# Shaping a minibinder against bacterial thioredoxin

The target is bacterial thioredoxin.

Target sequence: MIELTKENFEQEVHQSKGVTFVDFWSDGCVPCKQLMPDVHAMAERHAGKAKFCSFNIDGARRVAMKEQVLGLPTMLIYIDGERKDSVTGSDLTINQIEEMVKKYI

Starting binder: DNESKEDERLLKELVKKALEFLKNNPDASYQTMIRALRRMVDDAARKNGLSEKQAERLYIRLVERIADYLD

Modelled complex:
């Protein structure tokens, strides 16, 4: 997965064509970290069908807030750089995440 | 017009509350911050008779206003 930063977010997400998936997480988010291995495995299963990105927001709270990340864990789908879909919640499962991704690939 | 003025006044009050929260809680996690902002909006919406849609719009505006004060 591509590691996003506040410096590359615009280029990698908003200027990207096709399907872009972003996993928003923080060091203090236990459910985010528990999902991480499964999210990485899912990204590998669908490699080439979408751009899969990961974003640690601890140093980039402004960017997360401007993208309307209103809770964690949050997974966003962008189509041609525009926000299209999301799933959020502390009880979020990999099945829910992958079901969302499959709608667009 | 009168609704628009009241909405802007309410947003200003919420921004003030949100900034005080950030000042008083410098170590708050992103989750804690977002939850507190949501609670402030929900309380204000209840007190002012706002619909669920109006409250959600107010929340998004609050988030947009305070984002510029973050790192």
């Amino acid at each position: 997965m591509i590691e996003l930063t506040k410096e590359n977010f615009e280029q990698e997400v908003h200027q990207s064509k096709g399907v872009t998936f972003v996993d928003f997480w923080s060091d203090g988010c236990v459910p985010c970290k528990q999902l991480m291995p499964d999210v990485h495995a899912m990204a590998e299963r669908h490699a080439g069908k979408a751009k899969f990105c990961s974003f640690n927001i601890d140093g980039a709270r402004r960017v997360a807030m401007k993208e309307q990340v209103l809770g964690l864990p949050t997974m966003l789908i962008y189509i041609d750089g525009e926000r299209k879909d999301s799933v959020t919640g502390s009880d979020l499962t990999i099945n829910q995440i992958e079901e969302m991704v499959k709608k667009y690939i | 017009d009168n609704e628009s003025k009241e909405d802007e006044r309410l947003l200003k009050e919420l921004v003030k509350k949100a900034l005080e929260f950030l000042k008083n809680n410098p170590d708050a996690s992103y989750q804690t911050m977002i939850r507190a902002l949501r609670r402030m909006v929900d309380d204000a919406a209840r007190k002012n008779g706002l619909s669920e849609k109006q409250a959600e719009r107010l929340y998004i505006r609050l988030v947009e206003r305070i984002a510029d004060y973050l790192d």

Every structure, gain, loss and neutral effect described here is a computational estimate, not a measurement.

## Binder helix 2 and the target's L70 loop

Binder I34 rests against target L70, while binder I60 grazes target Q68. Does changing I to W at position 34 and I to R at position 60 weaken the binder?

Result: Yes, it is predicted to be weaker, so the starting binder remains the working design. No reliable complex emerges, leaving no contacts to explain the loss.

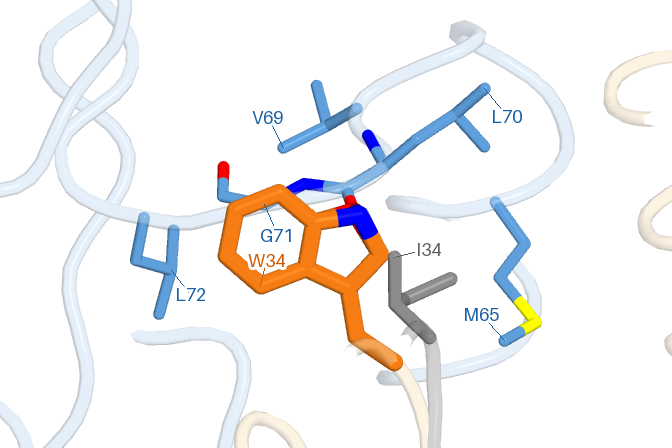
I to W at position 34, with the old side chain gray, the new one orange, and target residues including M65 and L70 blue. Dashes in these pictures mark polar contacts in a single prediction; only those that persist from model to model count as bonds in the text.

Binder Q31 packs against target L72 and hydrogen-bonds to its backbone, binder I34 meets target L70, and binder N48 has no lasting contact. With Q to N at position 31, I to M at position 34 and N to H at position 48, does the mutant gain or lose affinity?

Result: It gains a great deal of predicted affinity and becomes the working design. The new residues keep the same partners. Binder E64 adds a hydrogen bond to target Q68, while binder Y30 loses one to the target's M65 backbone. A shorter amide and a flexible methionine may fit the loop better, though neither is tested alone.

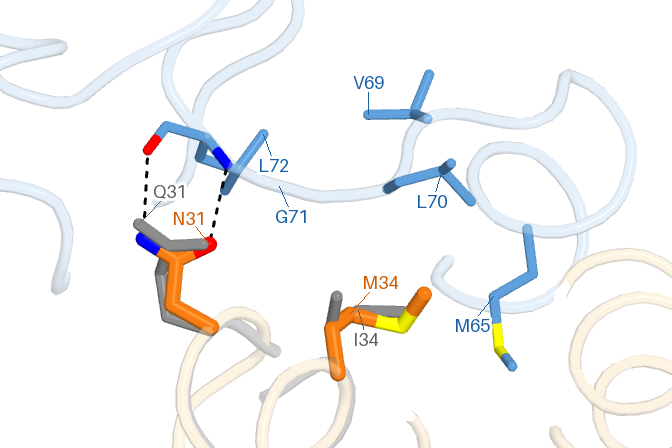
I to M at position 34 and Q to N at position 31, near target L70 and L72.

## The binder's C-terminal end

Binder M34 contacts target L70, and binder A67 nestles among target R62, M65 and K66. Binder D71 hydrogen-bonds to the target backbone from A60 to R62. Would M to I at position 34, A to G at position 67 and D to N at position 71 raise or lower binding?

Result: Lower it sharply, by prediction. Binder I34 still meets target L70, but G67 only brushes its neighbours, and N71 holds just a backbone hydrogen bond to target R62. A looser C-terminal end may contribute.

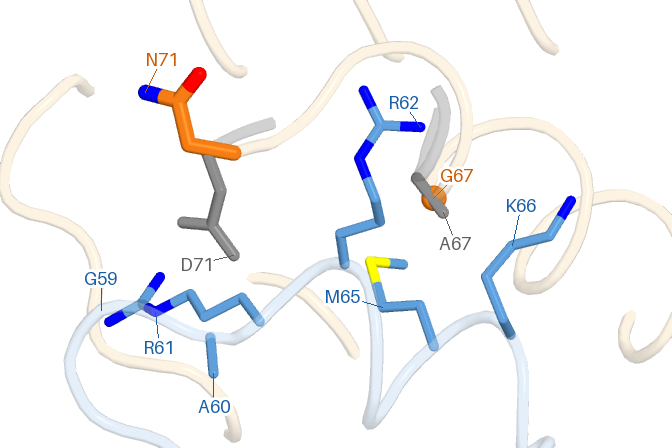
D to N at position 71 and A to G at position 67, near target R61, R62 and M65.

Binder K17, in helix 1, makes no stable target contact, whereas A67 sits against target R62, M65 and K66. Is complex formation favoured or disfavoured by K to Q at position 17 with A to G at position 67?

Result: Strongly disfavoured, as modelled. The glycine only skims target R62 and M65, although binder Y30 picks up target G71 and binder M34 reaches target M65. Losing alanine's methyl plausibly costs packing and helix stability, but the change in helix 1 may matter too.

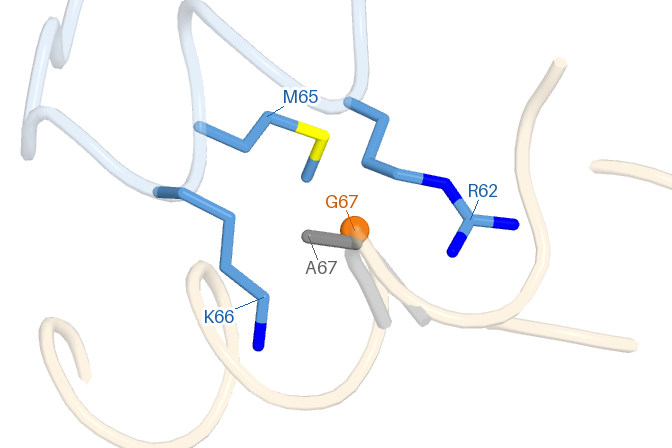
A to G at position 67, beside target R62, M65 and K66.

## The surface around target M65

Binder Y30 lies among target I57, R61, A64, M65, V69 and L72, hydrogen-bonding to that valine's backbone. Binder E56 grazes target L70, and binder I66 leans on target M65. Would Y to A at position 30, E to R at position 56 and I to Y at position 66 improve our hit?

Result: No, a large predicted setback, with no dependable binding arrangement. Removing such a well-surrounded ring is a likely cause, though the other changes cannot be excluded.

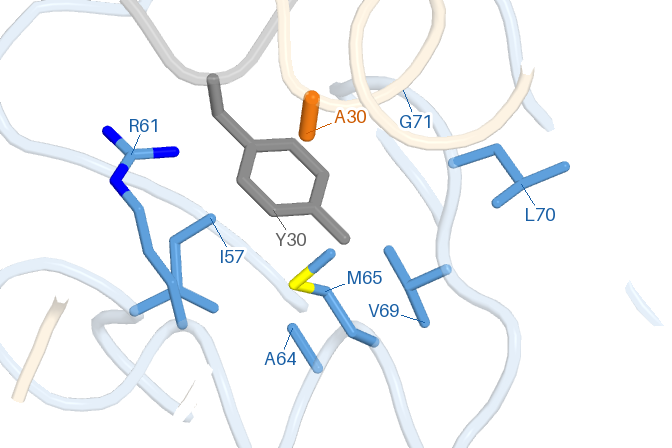
Y to A at position 30, amid target I57, R61, M65 and V69.

Binder N31 hydrogen-bonds to the target's L72 backbone, binder A67 abuts target R62, M65 and K66, and binder D71 holds target A60 to R62. Does combining N to G at position 31, A to Q at position 67 and D to Y at position 71 weaken binding?

Result: Yes, computed binding is much weaker, and the binder cannot be placed with confidence. Lost hydrogen bonds and crowding at position 67 are possible reasons.

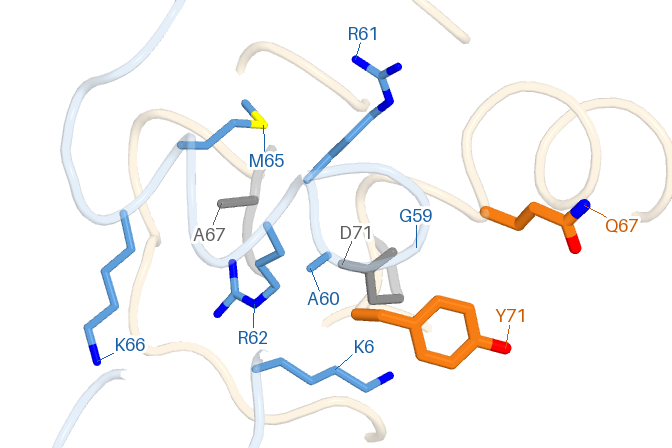
D to Y at position 71 and A to Q at position 67, near target R61, R62 and K66.

Binder M33 and I66 both press on target M65, while binder Q54 has no regular partner. Does a mutant with M to I at position 33, Q to R at position 54 and I to M at position 66 gain or lose affinity?

Result: Neither; predicted affinity is about the same, and the working design stays. Both new hydrophobic residues touch target M65 only lightly. Binder D71 gains a salt bridge to target R61 and backbone hydrogen bonds to target R61 and R62, perhaps compensating.

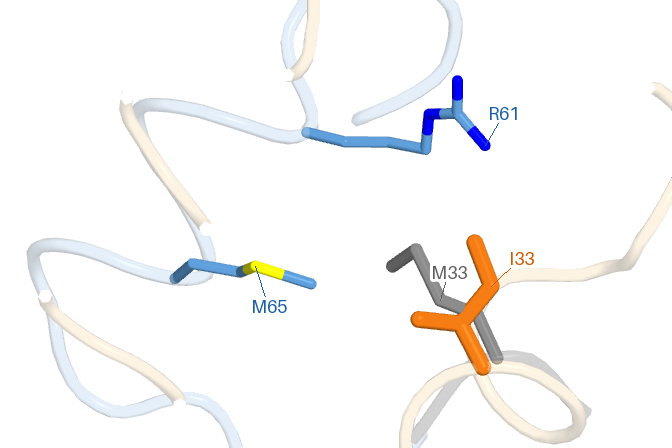
M to I at position 33, beside target R61 and M65.

Binder E64 hydrogen-bonds to target K66 and Q68, and binder A67 contacts target R62, M65 and K66. The binder's own L70 meets target M65 and makes a backbone hydrogen bond to target R62. Would E to K at position 64, A to G at position 67 and L to V at position 70 raise or lower binding?

Result: Raise it, by prediction, and this becomes the working design. Binder K64 lies against target Q68, binder V70 spans target R61, R62 and M65, and binder M34 reaches target M65. Binder G67 and V70 both make backbone hydrogen bonds to target R62. Since glycine also appears in two poor mutants, its companions may be outweighing a cost.

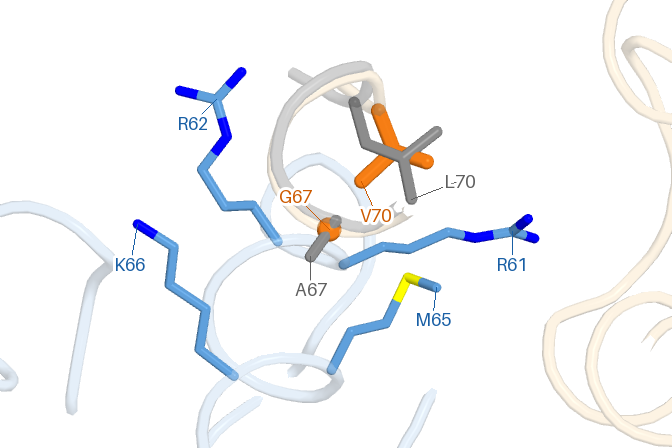
L to V at position 70 and A to G at position 67, near target R61, R62 and M65.

Binder Y59 rests on target L70, and binder I66 on target M65. Is the complex favoured or disfavoured by Y to R at position 59 with I to M at position 66?

Result: Neither, as modelled, so the changes are not kept. The arginine still packs against target L70, suggesting that its carbon chain can stand in for the ring. Binder M66 only grazes target M65, while binder M33 gains target R61.

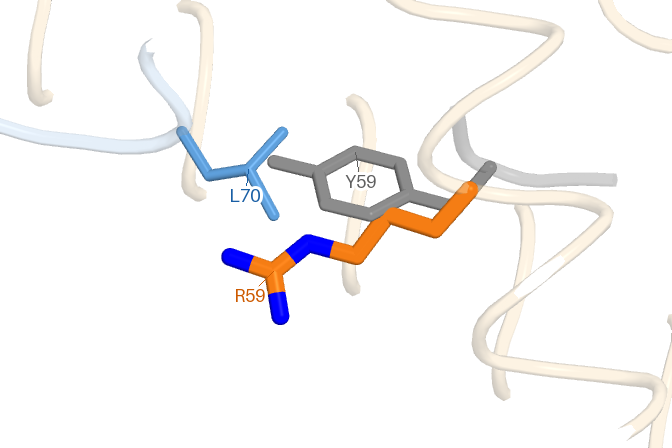
Y to R at position 59, beside target L70.

## The start of binder helix 2

Binder A28 makes a backbone hydrogen bond to target R61, and binder Y30 fills the site lined by target I57, M65, V69 and their neighbours. Would A to Y at position 28 and Y to W at position 30 improve our hit?

Result: No, a predicted setback. Position 28 loses its contact, and binder D71 stops packing against target A60 and R61. Tryptophan keeps the hydrogen bond to target V69 but not the packing there, so the added bulk may shift the fit.

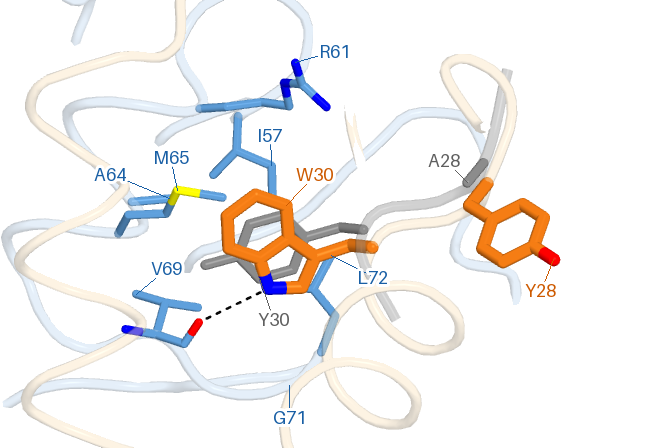
Y to W at position 30 and A to Y at position 28, near target I57, R61 and V69.

Binder Y30 occupies that same largely hydrophobic site, binder N31 holds target L72, and binder I66 meets target M65. Do Y to E at position 30, N to V at position 31 and I to V at position 66 make a weaker binder?

Result: Yes, far weaker by prediction, with no trustworthy complex. Burying glutamate's charge is probably costly, and valine's side chain cannot replace asparagine's hydrogen bond.

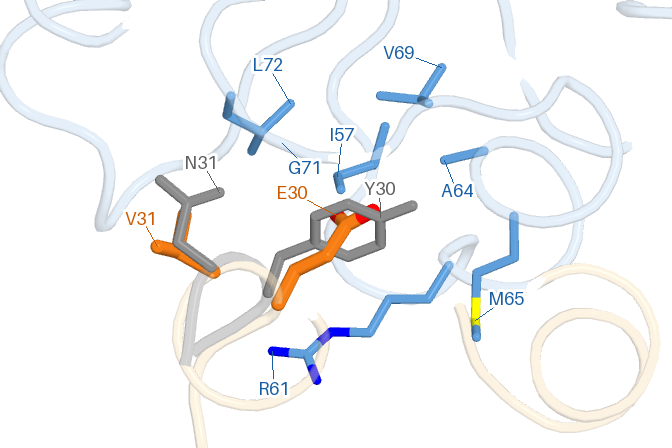
Y to E at position 30 and N to V at position 31, overlaid on the earlier design's pose near target M65, V69 and L72.

Binder N31 both packs and hydrogen-bonds at target L72, while binder K64 lies along target Q68. With N to R at position 31 and K to R at position 64, is affinity gained or lost?

Result: Predicted affinity is lost. Binder R64 keeps target Q68 and adds a backbone hydrogen bond to target K66, but binder R31 finds no lasting partner. Binder Y30 and M34 also lose packing against target V69 and M65, respectively. Arginine may be too long for position 31.

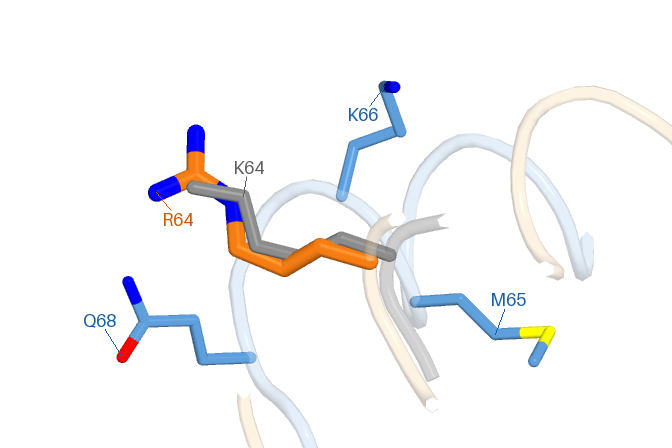
K to R at position 64, beside target M65, K66 and Q68.

## Binder helix 3 and its neighbours

Binder I66 contacts target M65, and binder G67 makes a backbone hydrogen bond to target R62. Would I to M at position 66 and G to A at position 67 raise or lower binding?

Result: They are expected to raise it, giving a new working design. The alanine fits against target R62 and K66, while the methionine only brushes target M65. The restored methyl is a plausible contributor, though it is not tested alone.

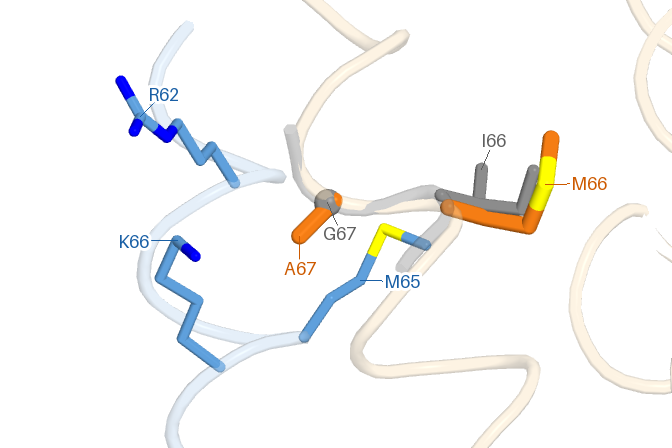
G to A at position 67 and I to M at position 66, near target R62, M65 and K66.

Binder M34 bridges target M65 and L70, and binder K64 meets target Q68. Binder D71 rests on target G59 to R61 and hydrogen-bonds to the target's R61 and R62 backbone. Is the complex favoured or disfavoured by M to F at position 34, K to H at position 64 and D to T at position 71?

Result: Heavily disfavoured, as computed. Phenylalanine keeps both partners, histidine moves to target K66, and threonine holds only a backbone hydrogen bond to target R61. Binder N31 also loses packing against target L72. Losing aspartate's hold on the target backbone may explain part of the drop.

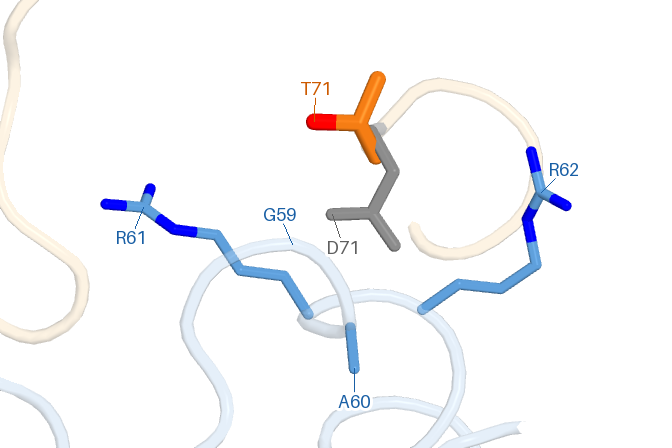
D to T at position 71, beside target G59, A60, R61 and R62.

Binder S29 skims target R61, and binder A67 abuts target R62 and K66. Would S to D at position 29 and A to V at position 67 improve our hit?

Result: No, a modelled setback. The aspartate still only skims target R61. Valine adds contacts, including target M65, yet binder D68 loses its salt bridge to target K66 as binder D71 gains one to target R61. These contacts give no clear explanation; valine's poorer fit to a helix is one possibility.

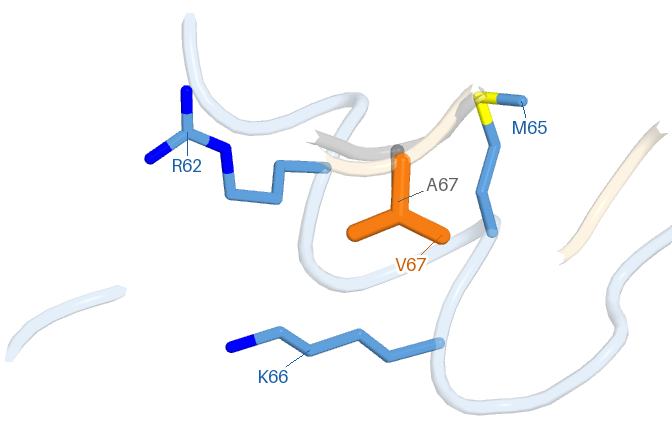
A to V at position 67, beside target R62, M65 and K66.

Binder E52, Q54 and the binder's own R61 have no persistent target contacts. Do E to S at position 52, Q to R at position 54 and R to Q at position 61 weaken binding?

Result: No, predicted binding is essentially unchanged, and the working design stays. Binder D68 again loses its salt bridge to target K66, which suggests that this bridge is dispensable.

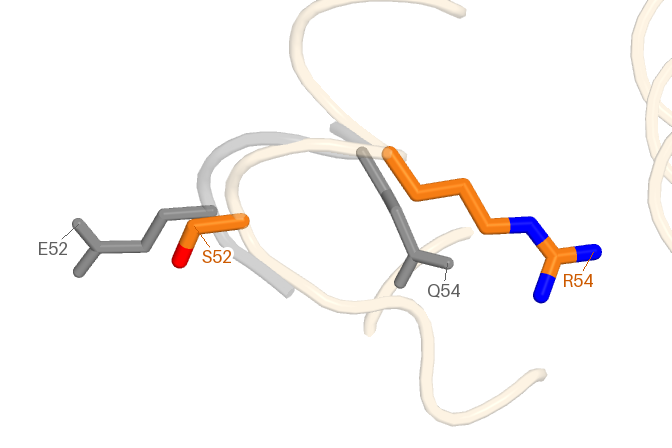
E to S at position 52 and Q to R at position 54, with no target residue close enough to draw.

Binder Y30 fills its site beside target V69, binder M34 spans target M65 and L70, and binder I60 meets target Q68. Does a mutant with Y to V at position 30, M to Y at position 34 and I to Q at position 60 gain or lose affinity?

Result: It loses a great deal of predicted affinity. Valine reaches only target S26, I57 and R61. The new tyrosine takes over the hydrogen bond to the target's V69 backbone, and glutamine meets target L70. Binder A28 and N31 lose their holds on target R61 and L72, suggesting that a ring at position 34 cannot replace one at position 30.

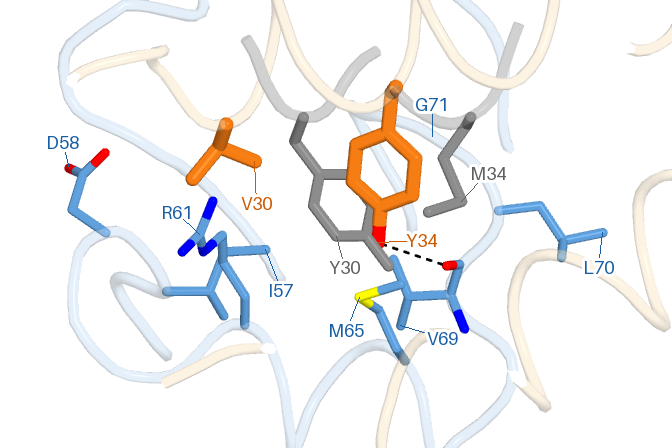
Y to V at position 30 and M to Y at position 34, near target I57, R61, V69 and L70.

## The whole interface

The best design overall is: DNESKEDERLLKELVKKALEFLKNNPDASYNTMMRALRRMVDDAARKHGLSEKQAERLYIRLVKRMADYVD

It carries Q to N at position 31, I to M at position 34, N to H at position 48, E to K at position 64, I to M at position 66 and L to V at position 70. Its interface is modelled with confidence, and it is predicted to bind far better than the start.

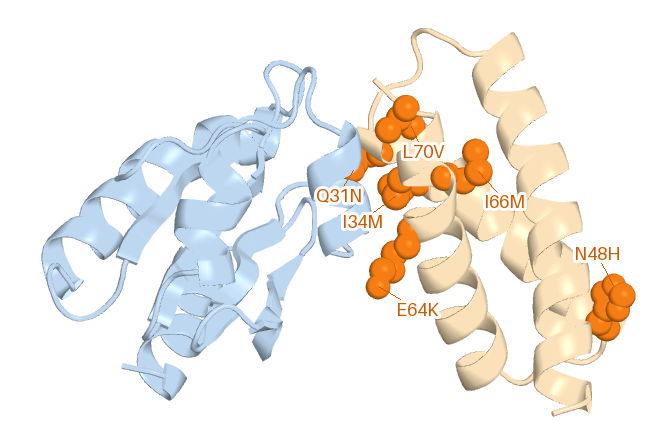
The final complex, with the target pale blue, the binder pale orange and side chains that differ from the start as orange spheres.

The predictions favour a binder that covers target M65 and L70 with hydrophobic side chains and hydrogen-bonds to the nearby backbone. In binder helix 2, that means tyrosine at position 30, a short amide at 31 and flexible methionine at 34. Farther along, they favour valine at 63 and 70, lysine at 64, a small alanine at 67 and aspartate at 71. Binder position 63 is never varied, and the other preferences are inferred from combined changes.

Binder positions 52, 54, 59 and 61 appear tolerant. The predictions argue against replacing the tyrosine at position 30, losing the hydrogen bond at 31, placing aromatic rings at 34, exceeding alanine's size at 67 or giving up the aspartate at 71.